# A minibinder for uracil-DNA glycosylase

The target is uracil-DNA glycosylase, the repair enzyme that removes uracil from DNA.

Target sequence: MTDQPDLFGLAPDAPRPIIPANLPEDWQEALLPEFSAPYFHELTDFLRQERKEYTIYPPAPDVFNALRYTPLGEVKVLILGQDPYHGPNQAHGLSFSVRPGVRVPPSLRNIYKELTEDIPGFVAPKHGYLRSWAEQGVLLLNAVLTVRAGQANSHQGKGWEHFTDAVIKAVNAKEERVVFILWGSYARKKKKLITGKNHVVIESGHPSPLSEQYFFGTRPFSKTNEALEKAGRGPVEWQLPATVTEE

The site consists mostly of loops. It includes a polar stretch around His86 and Gln90, a basic region at Arg103 and Arg109, nonpolar surface at Pro106, Pro209 and Leu210, and a helix bearing Tyr186 and Lys189. The binder is a helical protein of 64 residues.

Starting design: SEYEESRSYLEKKFEIAEGSENLERISFLESIMDILYYYEEQGDPQSIKDFMEINKKNEFLKIR

Computed backbone of the complex, before any changes:
Amino acid sequence: MTDQPDLFGLAPDAPRPIIPANLPEDWQEALLPEFSAPYFHELTDFLRQERKEYTIYPPAPDVFNALRYTPLGEVKVLILGQDPYHGPNQAHGLSFSVRPGVRVPPSLRNIYKELTEDIPGFVAPKHGYLRSWAEQGVLLLNAVLTVRAGQANSHQGKGWEHFTDAVIKAVNAKEERVVFILWGSYARKKKKLITGKNHVVIESGHPSPLSEQYFFGTRPFSKTNEALEKAGRGPVEWQLPATVTEE
Amino acid sequence: SEYEESRSYLEKKFEIAEGSENLERISFLESIMDILYYYEEQGDPQSIKDFMEINKKNEFLKIR
Repeated sequence: MTDQPDLFGLAPDAPRPIIPANLPEDWQEALLPEFSAPYFHELTDFLRQERKEYTIYPPAPDVFNALRYTPLGEVKVLILGQDPYHGPNQAHGLSFSVRPGVRVPPSLRNIYKELTEDIPGFVAPKHGYLRSWAEQGVLLLNAVLTVRAGQANSHQGKGWEHFTDAVIKAVNAKEERVVFILWGSYARKKKKLITGKNHVVIESGHPSPLSEQYFFGTRPFSKTNEALEKAGRGPVEWQLPATVTEE
Repeated sequence: SEYEESRSYLEKKFEIAEGSENLERISFLESIMDILYYYEEQGDPQSIKDFMEINKKNEFLKIR
């Protein structure tokens, strides 16, 4: 944290770091250059205007939930999604996850089918709320963190990709092993950012029904736990609670 | 059904996107399927039509 502007000497409209509320301290430190960058200010201005004109998902308090639930020091696994669900009551800031009471989307149903074959004793819950994975160190990150209701990829190319690349790079800089799960061609493009020698990359097709033939049988969940155990890190308990509530 | 027609349309676009290795288009199509399913569950074909009409204006669906 060098070269920050002196807040007491600044003009009223001078740029300042934009730090999301309640972000874990380690993420604040790792991402300070992003929060201080002109592109992030431009992105924030764009989002303020968008929220005046459109319904934007997830709600503003939820945008950074992946980082809130999974501090940088606790990251064991990173699963990369593209952009948030854009239907009502779905997105809450974790990739692939939907709020309690929302029907499980097809990609997540395919994830549950693979878990059933991959992890002995896994029982698919009737919900798609993945917070218990995040609380165990699974960073459920989307490449783009906001979207207009009903308009897929409407916030692509607005700066989120620069920000989430910095998140991936911060995880890559950890010395402890992290398992990166890259589903689909776009996510697999990010493999080049993962250079740490202790890390493991697990790649396959995306769990979407459109690409599921390249996803089923790839066993990413047991492979993740094998990689974590070889590095002396505890495995992920992939079983989800049968019932959930939001906090 | 409206869902099946929309799904078939997206499957055709997906094959083209794979052939051209357009990674952003591939990802767009993969993600849009989850939302199409959401509208199918609402049991209202008009919601599917509305969703598809809005998203067919997207550059990833306008092209062949």

All structures and effects on binding described here are computed, not measured.

Round 1. If the binder takes isoleucine in place of Leu29 and methionine in place of Ile35, binding is predicted to be comparable. Position 29 only grazes target Leu210 either way, while Met35 keeps contact with target His86 but leaves Tyr85. The starting design remains the running best.

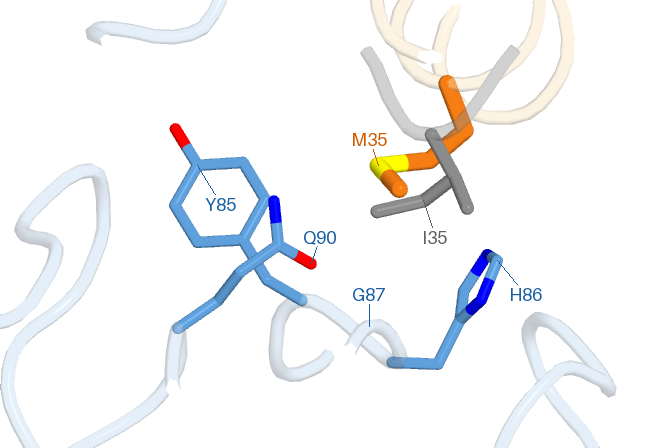
Methionine (orange) in place of binder Ile35 (gray), with target Tyr85, His86 and Gln90 (blue). Each close-up shows one of several predicted models, with close polar atoms joined by dashes; the text counts only contacts that most of the models share.

Round 2. With serine in place of Glu24 and glutamine in place of Glu41, the binder is expected to bind far more loosely. Glu24 pairs with target Lys189, and Glu41 with target Arg103 and Arg109. The variant has no reliable modelled pose, but neutral side chains cannot form these salt bridges, a plausible cause.

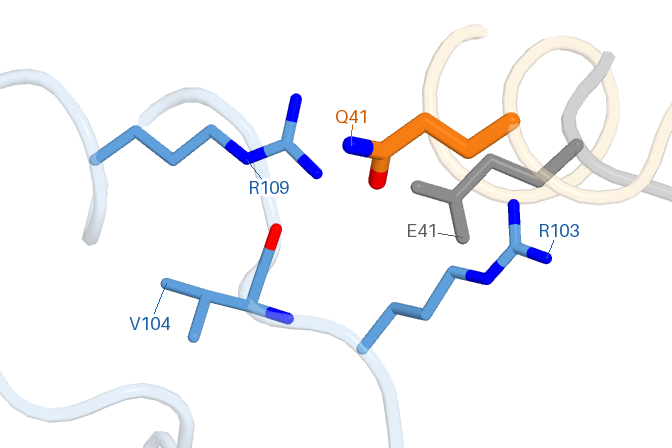
Glutamine in place of Glu41, overlaid on the earlier pose, near target Arg103 and Arg109.

Round 3. Carrying lysine in place of Glu30 and tyrosine in place of Ile35, the binder is predicted to attach much less firmly. Glu30 hydrogen-bonds to target Ser208 and Ser211, and Ile35 rests against target Tyr85 and His86. The new contacts are uncertain; reversed charge or added bulk could be responsible.

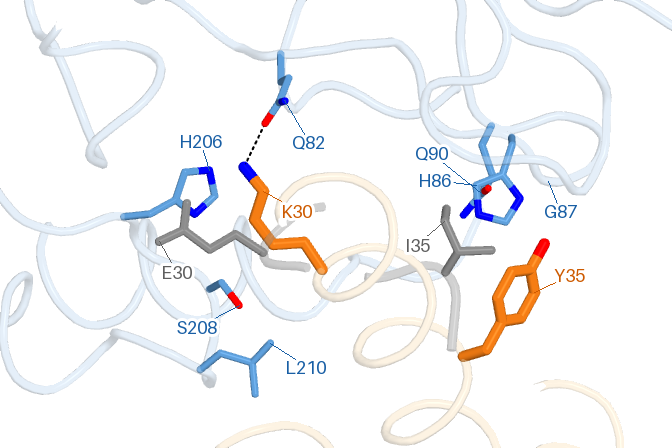
Lysine in place of Glu30 and tyrosine in place of Ile35, near target His86, His206 and Ser208.

Round 4. In terms of predicted binding, arginine in place of Tyr37 with asparagine in place of Tyr38 is a large step backward. The first ring lies against target Pro106 and Arg109, the second against Gly87, Pro88 and Gln90. The variant cannot be placed confidently, perhaps because both broad packing surfaces are gone.

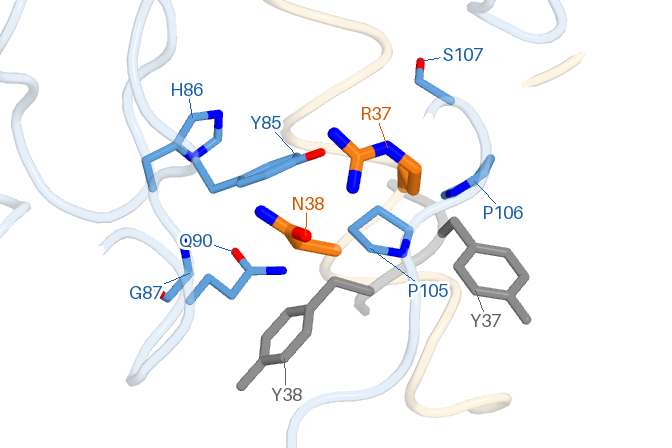
Arginine and asparagine in place of Tyr37 and Tyr38, overlaid on the earlier pose, near target Gln90 and Pro106.

Round 5. For computed binding, valine in place of Ile32 with glutamine in place of Ile35 is highly beneficial. Position 32 stays marginal, just reaching target Ala152. Gln35 keeps the packing against target His86 and adds a hydrogen bond to Gln90, suggesting that an amide suits this polar loop, although its effect is not isolated. Both mutations enter the running best.

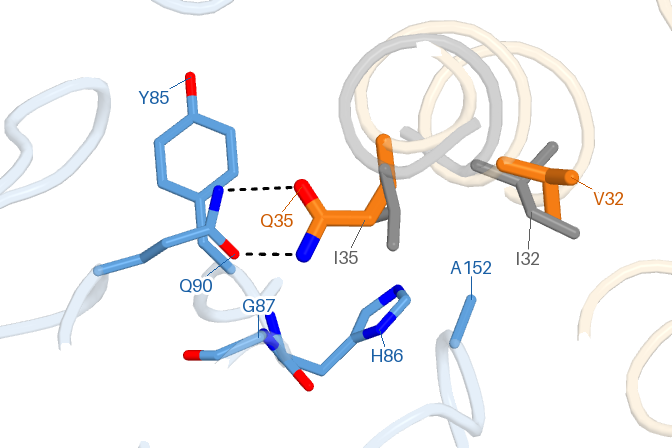
Glutamine in place of Ile35 and valine in place of Ile32, near target His86, Gln90 and Ala152.

Round 6. The binder bearing leucine in place of Phe28 and phenylalanine in place of Tyr39 is predicted to underperform the running best. Leu28 still meets target Ala152 and Asn153, and position 39 remains peripheral. The cost may be indirect, since binder Asp34 and Tyr37 lose hydrogen bonds to the target.

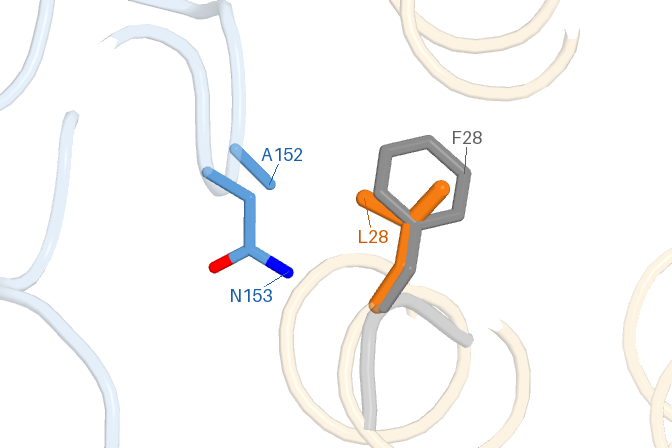
Leucine in place of Phe28, near target Ala152 and Asn153.

Round 7. If the binder takes histidine in place of Ser27 and leucine in place of Tyr37, binding is expected to be similar. His27 gains a hydrogen bond to target Gln82. Leu37 sits against target Pro106 and Pro209 but gives up the tyrosine's hydrogen bonds to Gln90 and the Arg103 backbone. Gains and losses may cancel, and neither mutation is kept.

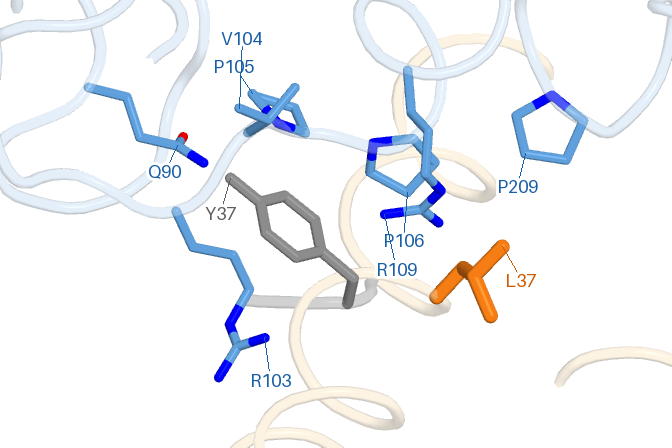
Leucine in place of Tyr37, near target Gln90, Arg103, Pro106 and Pro209.

Round 8. With arginine in place of Leu10 and aspartate in place of Leu29, the binder is predicted to bind far more weakly. Both leucines scarcely reach target Leu210, and no dependable pose emerges, so contacts explain little. Charges here may disturb the binder's own fold.

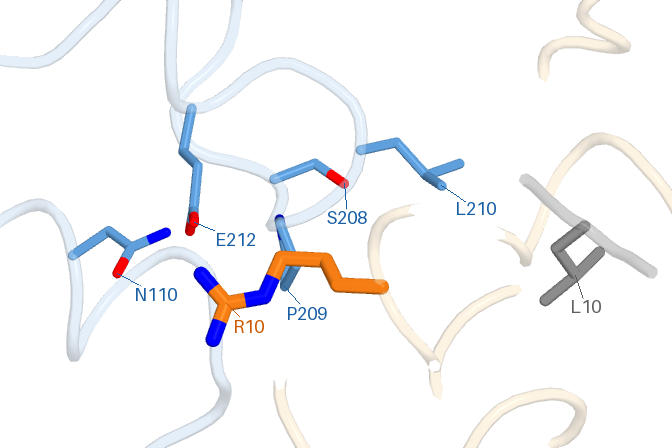
Arginine in place of Leu10, overlaid on the earlier pose, near target Pro209 and Leu210.

Round 9. Carrying tyrosine in place of Glu30 and isoleucine in place of Tyr37, the binder is expected to attach more firmly. Tyr30 retains contact with target His206 and Ser208 and a hydrogen bond to Ser211, while extending onto Leu210. Ile37 lies against target Pro106 and Pro209. Better nonpolar packing may explain the gain, and both mutations are carried forward.

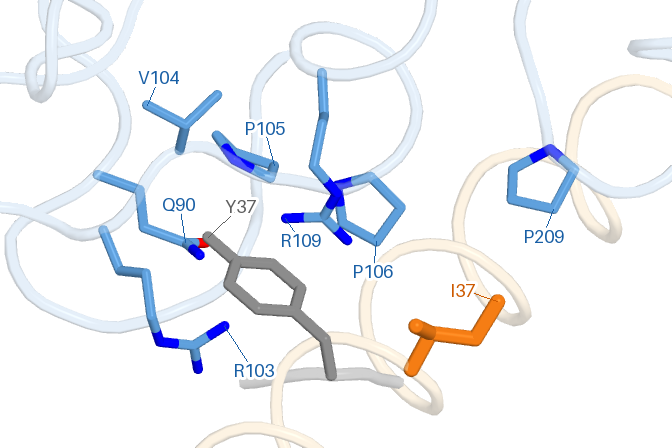
Isoleucine in place of Tyr37, near target Pro106 and Pro209.

Round 10. In terms of modelled binding, glycine in place of Ile37 with phenylalanine in place of Glu41 is a major setback. No trustworthy pose results. Glycine has no side chain to cover target Pro106 and Pro209 and tends to loosen helices, while phenylalanine cannot form salt bridges to target Arg103 and Arg109. Either could matter.

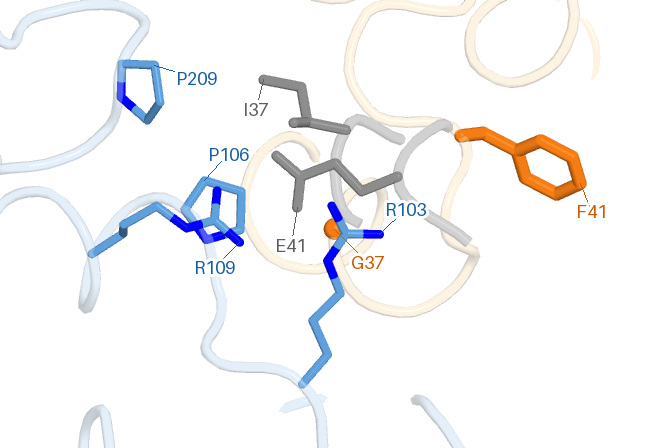
Glycine in place of Ile37 and phenylalanine in place of Glu41, near target Arg103, Pro106, Arg109 and Pro209.

Round 11. For predicted binding, leucine in place of Met33 with asparagine in place of Gln35 is strongly detrimental. Leu33 touches target Pro209 as well as Leu210. The shorter Asn35 hydrogen-bonds to target His86 instead of Gln90, and binder Tyr38 leaves target Pro105. Reach may matter at position 35, though these modest shifts hardly explain so large a loss.

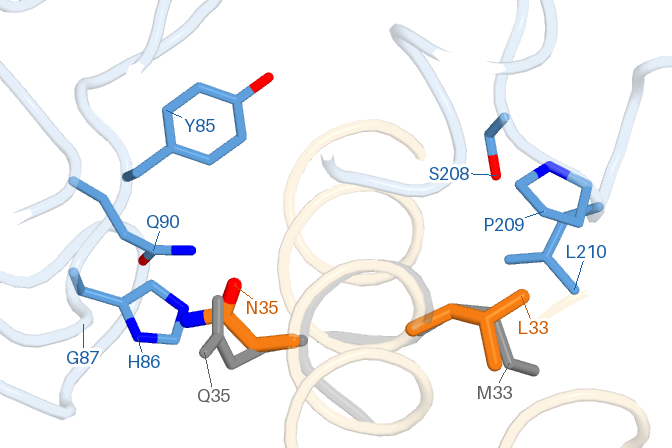
Asparagine in place of Gln35 and leucine in place of Met33, near target His86, Gln90 and Leu210.

Round 12. The binder bearing glutamine in place of Ser31 and tyrosine in place of Gln35 is computed to fall short of the running best. Both new side chains add hydrogen bonds to the target backbone between Asp83 and Gly87. However, binder Glu24 loses its salt bridge to target Lys189, and binder Tyr30 its hydrogen bond to target Ser211. Extra bulk may shift the helix at their expense.

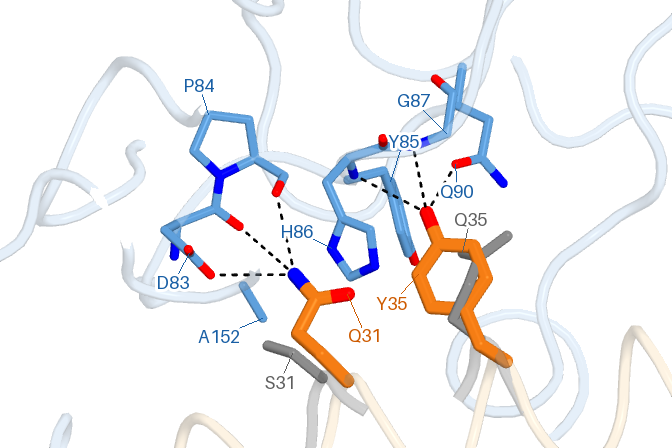
Tyrosine in place of Gln35 and glutamine in place of Ser31, near target Asp83, His86 and Gln90.

Round 13. If the binder takes proline in place of Leu23 and leucine in place of Phe51, binding is predicted to be better. Pro23 meets the same target residues as before: Ser185, Tyr186 and Lys189. Leu51 largely withdraws from target His86, which gains a hydrogen bond with binder Ser31. The benefit may come from this small rearrangement, and both mutations join the running best.

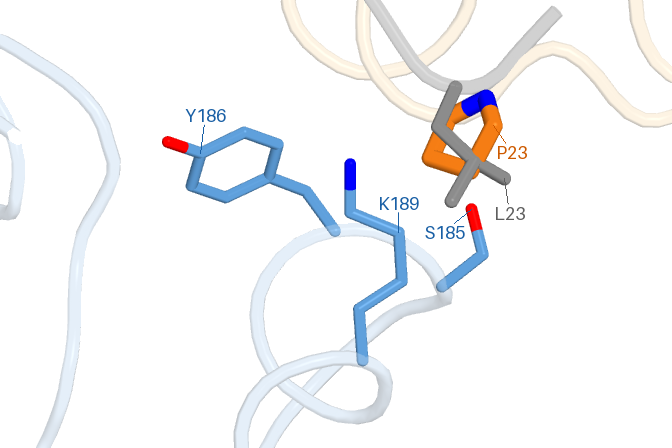
Proline in place of Leu23, near target Ser185, Tyr186 and Lys189.

Round 14. With alanine in place of Pro23 and isoleucine in place of Tyr38, the binder is expected to hold much more loosely. Pro23 rests on the target helix at Tyr186, and Tyr38 now spans target Gln90, Val102, Arg103 and Pro105. The smaller replacements probably cover less surface, although their placement is unresolved.

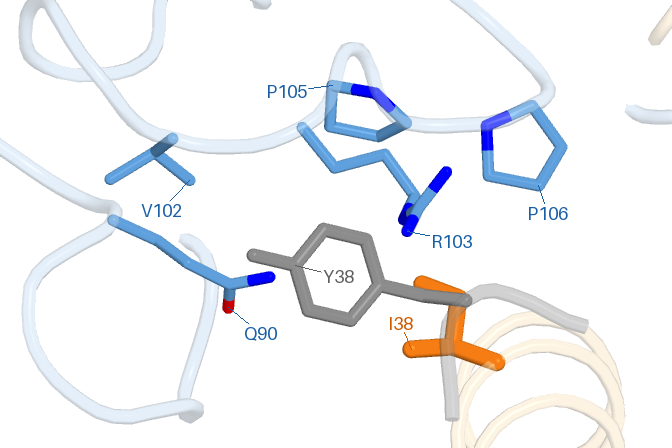
Isoleucine in place of Tyr38, overlaid on the earlier pose, near target Gln90, Val102, Arg103 and Pro105.

Round 15. Carrying tyrosine in place of Phe14 and threonine in place of Ile54, the binder is predicted to attach about as firmly. Position 14 still meets target Leu210, and position 54 target Gln151. The added hydroxyls seem tolerated, but the running best is unchanged.

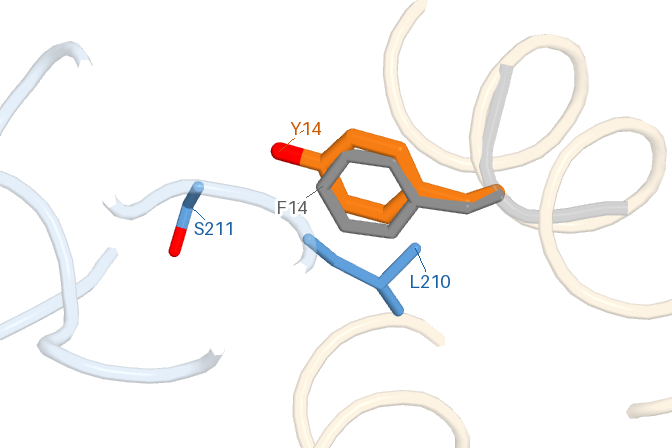
Tyrosine in place of Phe14, near target Leu210 and Ser211.

Round 16. In terms of computed binding, phenylalanine in place of Pro23 with leucine in place of Asp34 is a long step backward. Asp34 hydrogen-bonds to the side chain and backbone of target Ser107, which a leucine side chain cannot do. Phenylalanine might also crowd target Tyr186, but no convincing pose is available to judge.

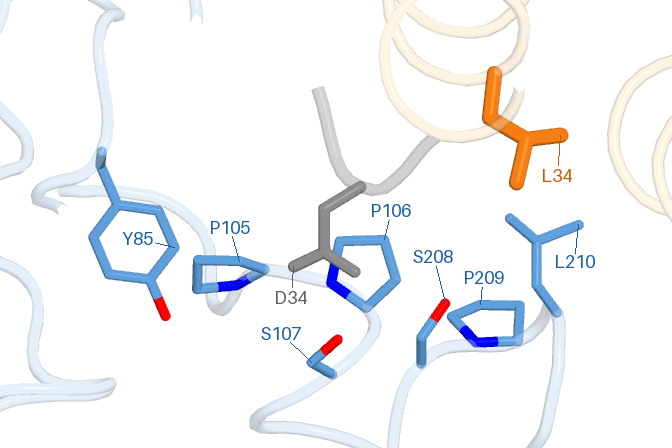
Leucine in place of Asp34, overlaid on the earlier pose, near target Pro106 and Ser107.

Round 17. For predicted binding, glutamate in place of Pro23 with leucine in place of Gln42 is roughly neutral. Glu23 keeps contact with target Ser185, Tyr186 and Lys189, and Leu42 with target Arg103. Proline thus appears dispensable, though neither mutation is adopted.

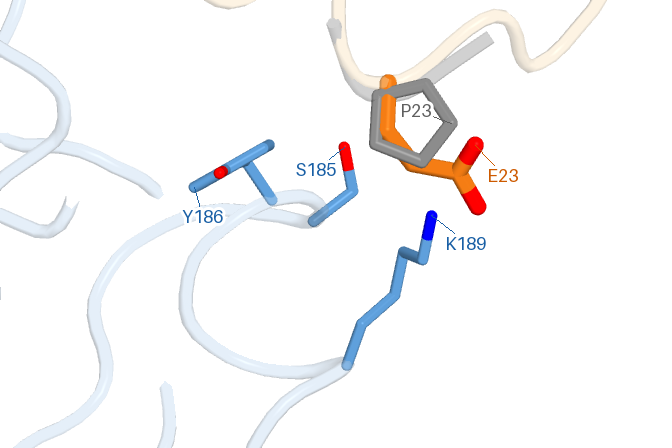
Glutamate in place of Pro23, near target Ser185, Tyr186 and Lys189.

The best design overall comes from round 13 and is predicted to bind far better than the start. Its new residues are Pro23, Tyr30, Val32, Gln35, Ile37 and Leu51.

Final design: SEYEESRSYLEKKFEIAEGSENPERISFLYSVMDQLIYYEEQGDPQSIKDLMEINKKNEFLKIR

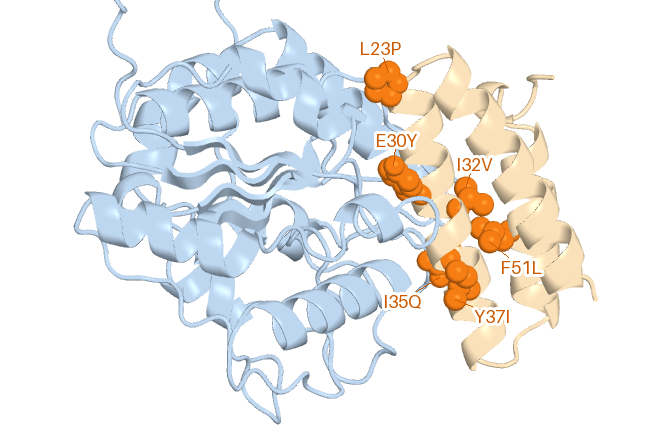
The final complex, with the target pale blue, the binder pale orange and the side chains that differ from the start as orange spheres.

The predictions favor a binder whose second helix carries the interface. Along it, they favor glutamine at 35 for target His86 and Gln90, aspartate at 34 for target Ser107, and glutamates at 24 and 41 for target Lys189 and Arg109. For packing, they favor tyrosine at 30 beside target His206 and Leu210, a branched nonpolar residue at 37 against target Pro106 and Pro209, and tyrosine at 38 over target Val102 and Pro105. Binder positions 14, 23, 42 and 54 accept some variation.

Because every mutation comes paired with another, these preferences are inferences. They argue against removing the interface carboxylates, shrinking Tyr38, putting glycine at 37, shortening or enlarging Gln35, and placing charges at binder positions 10 and 29.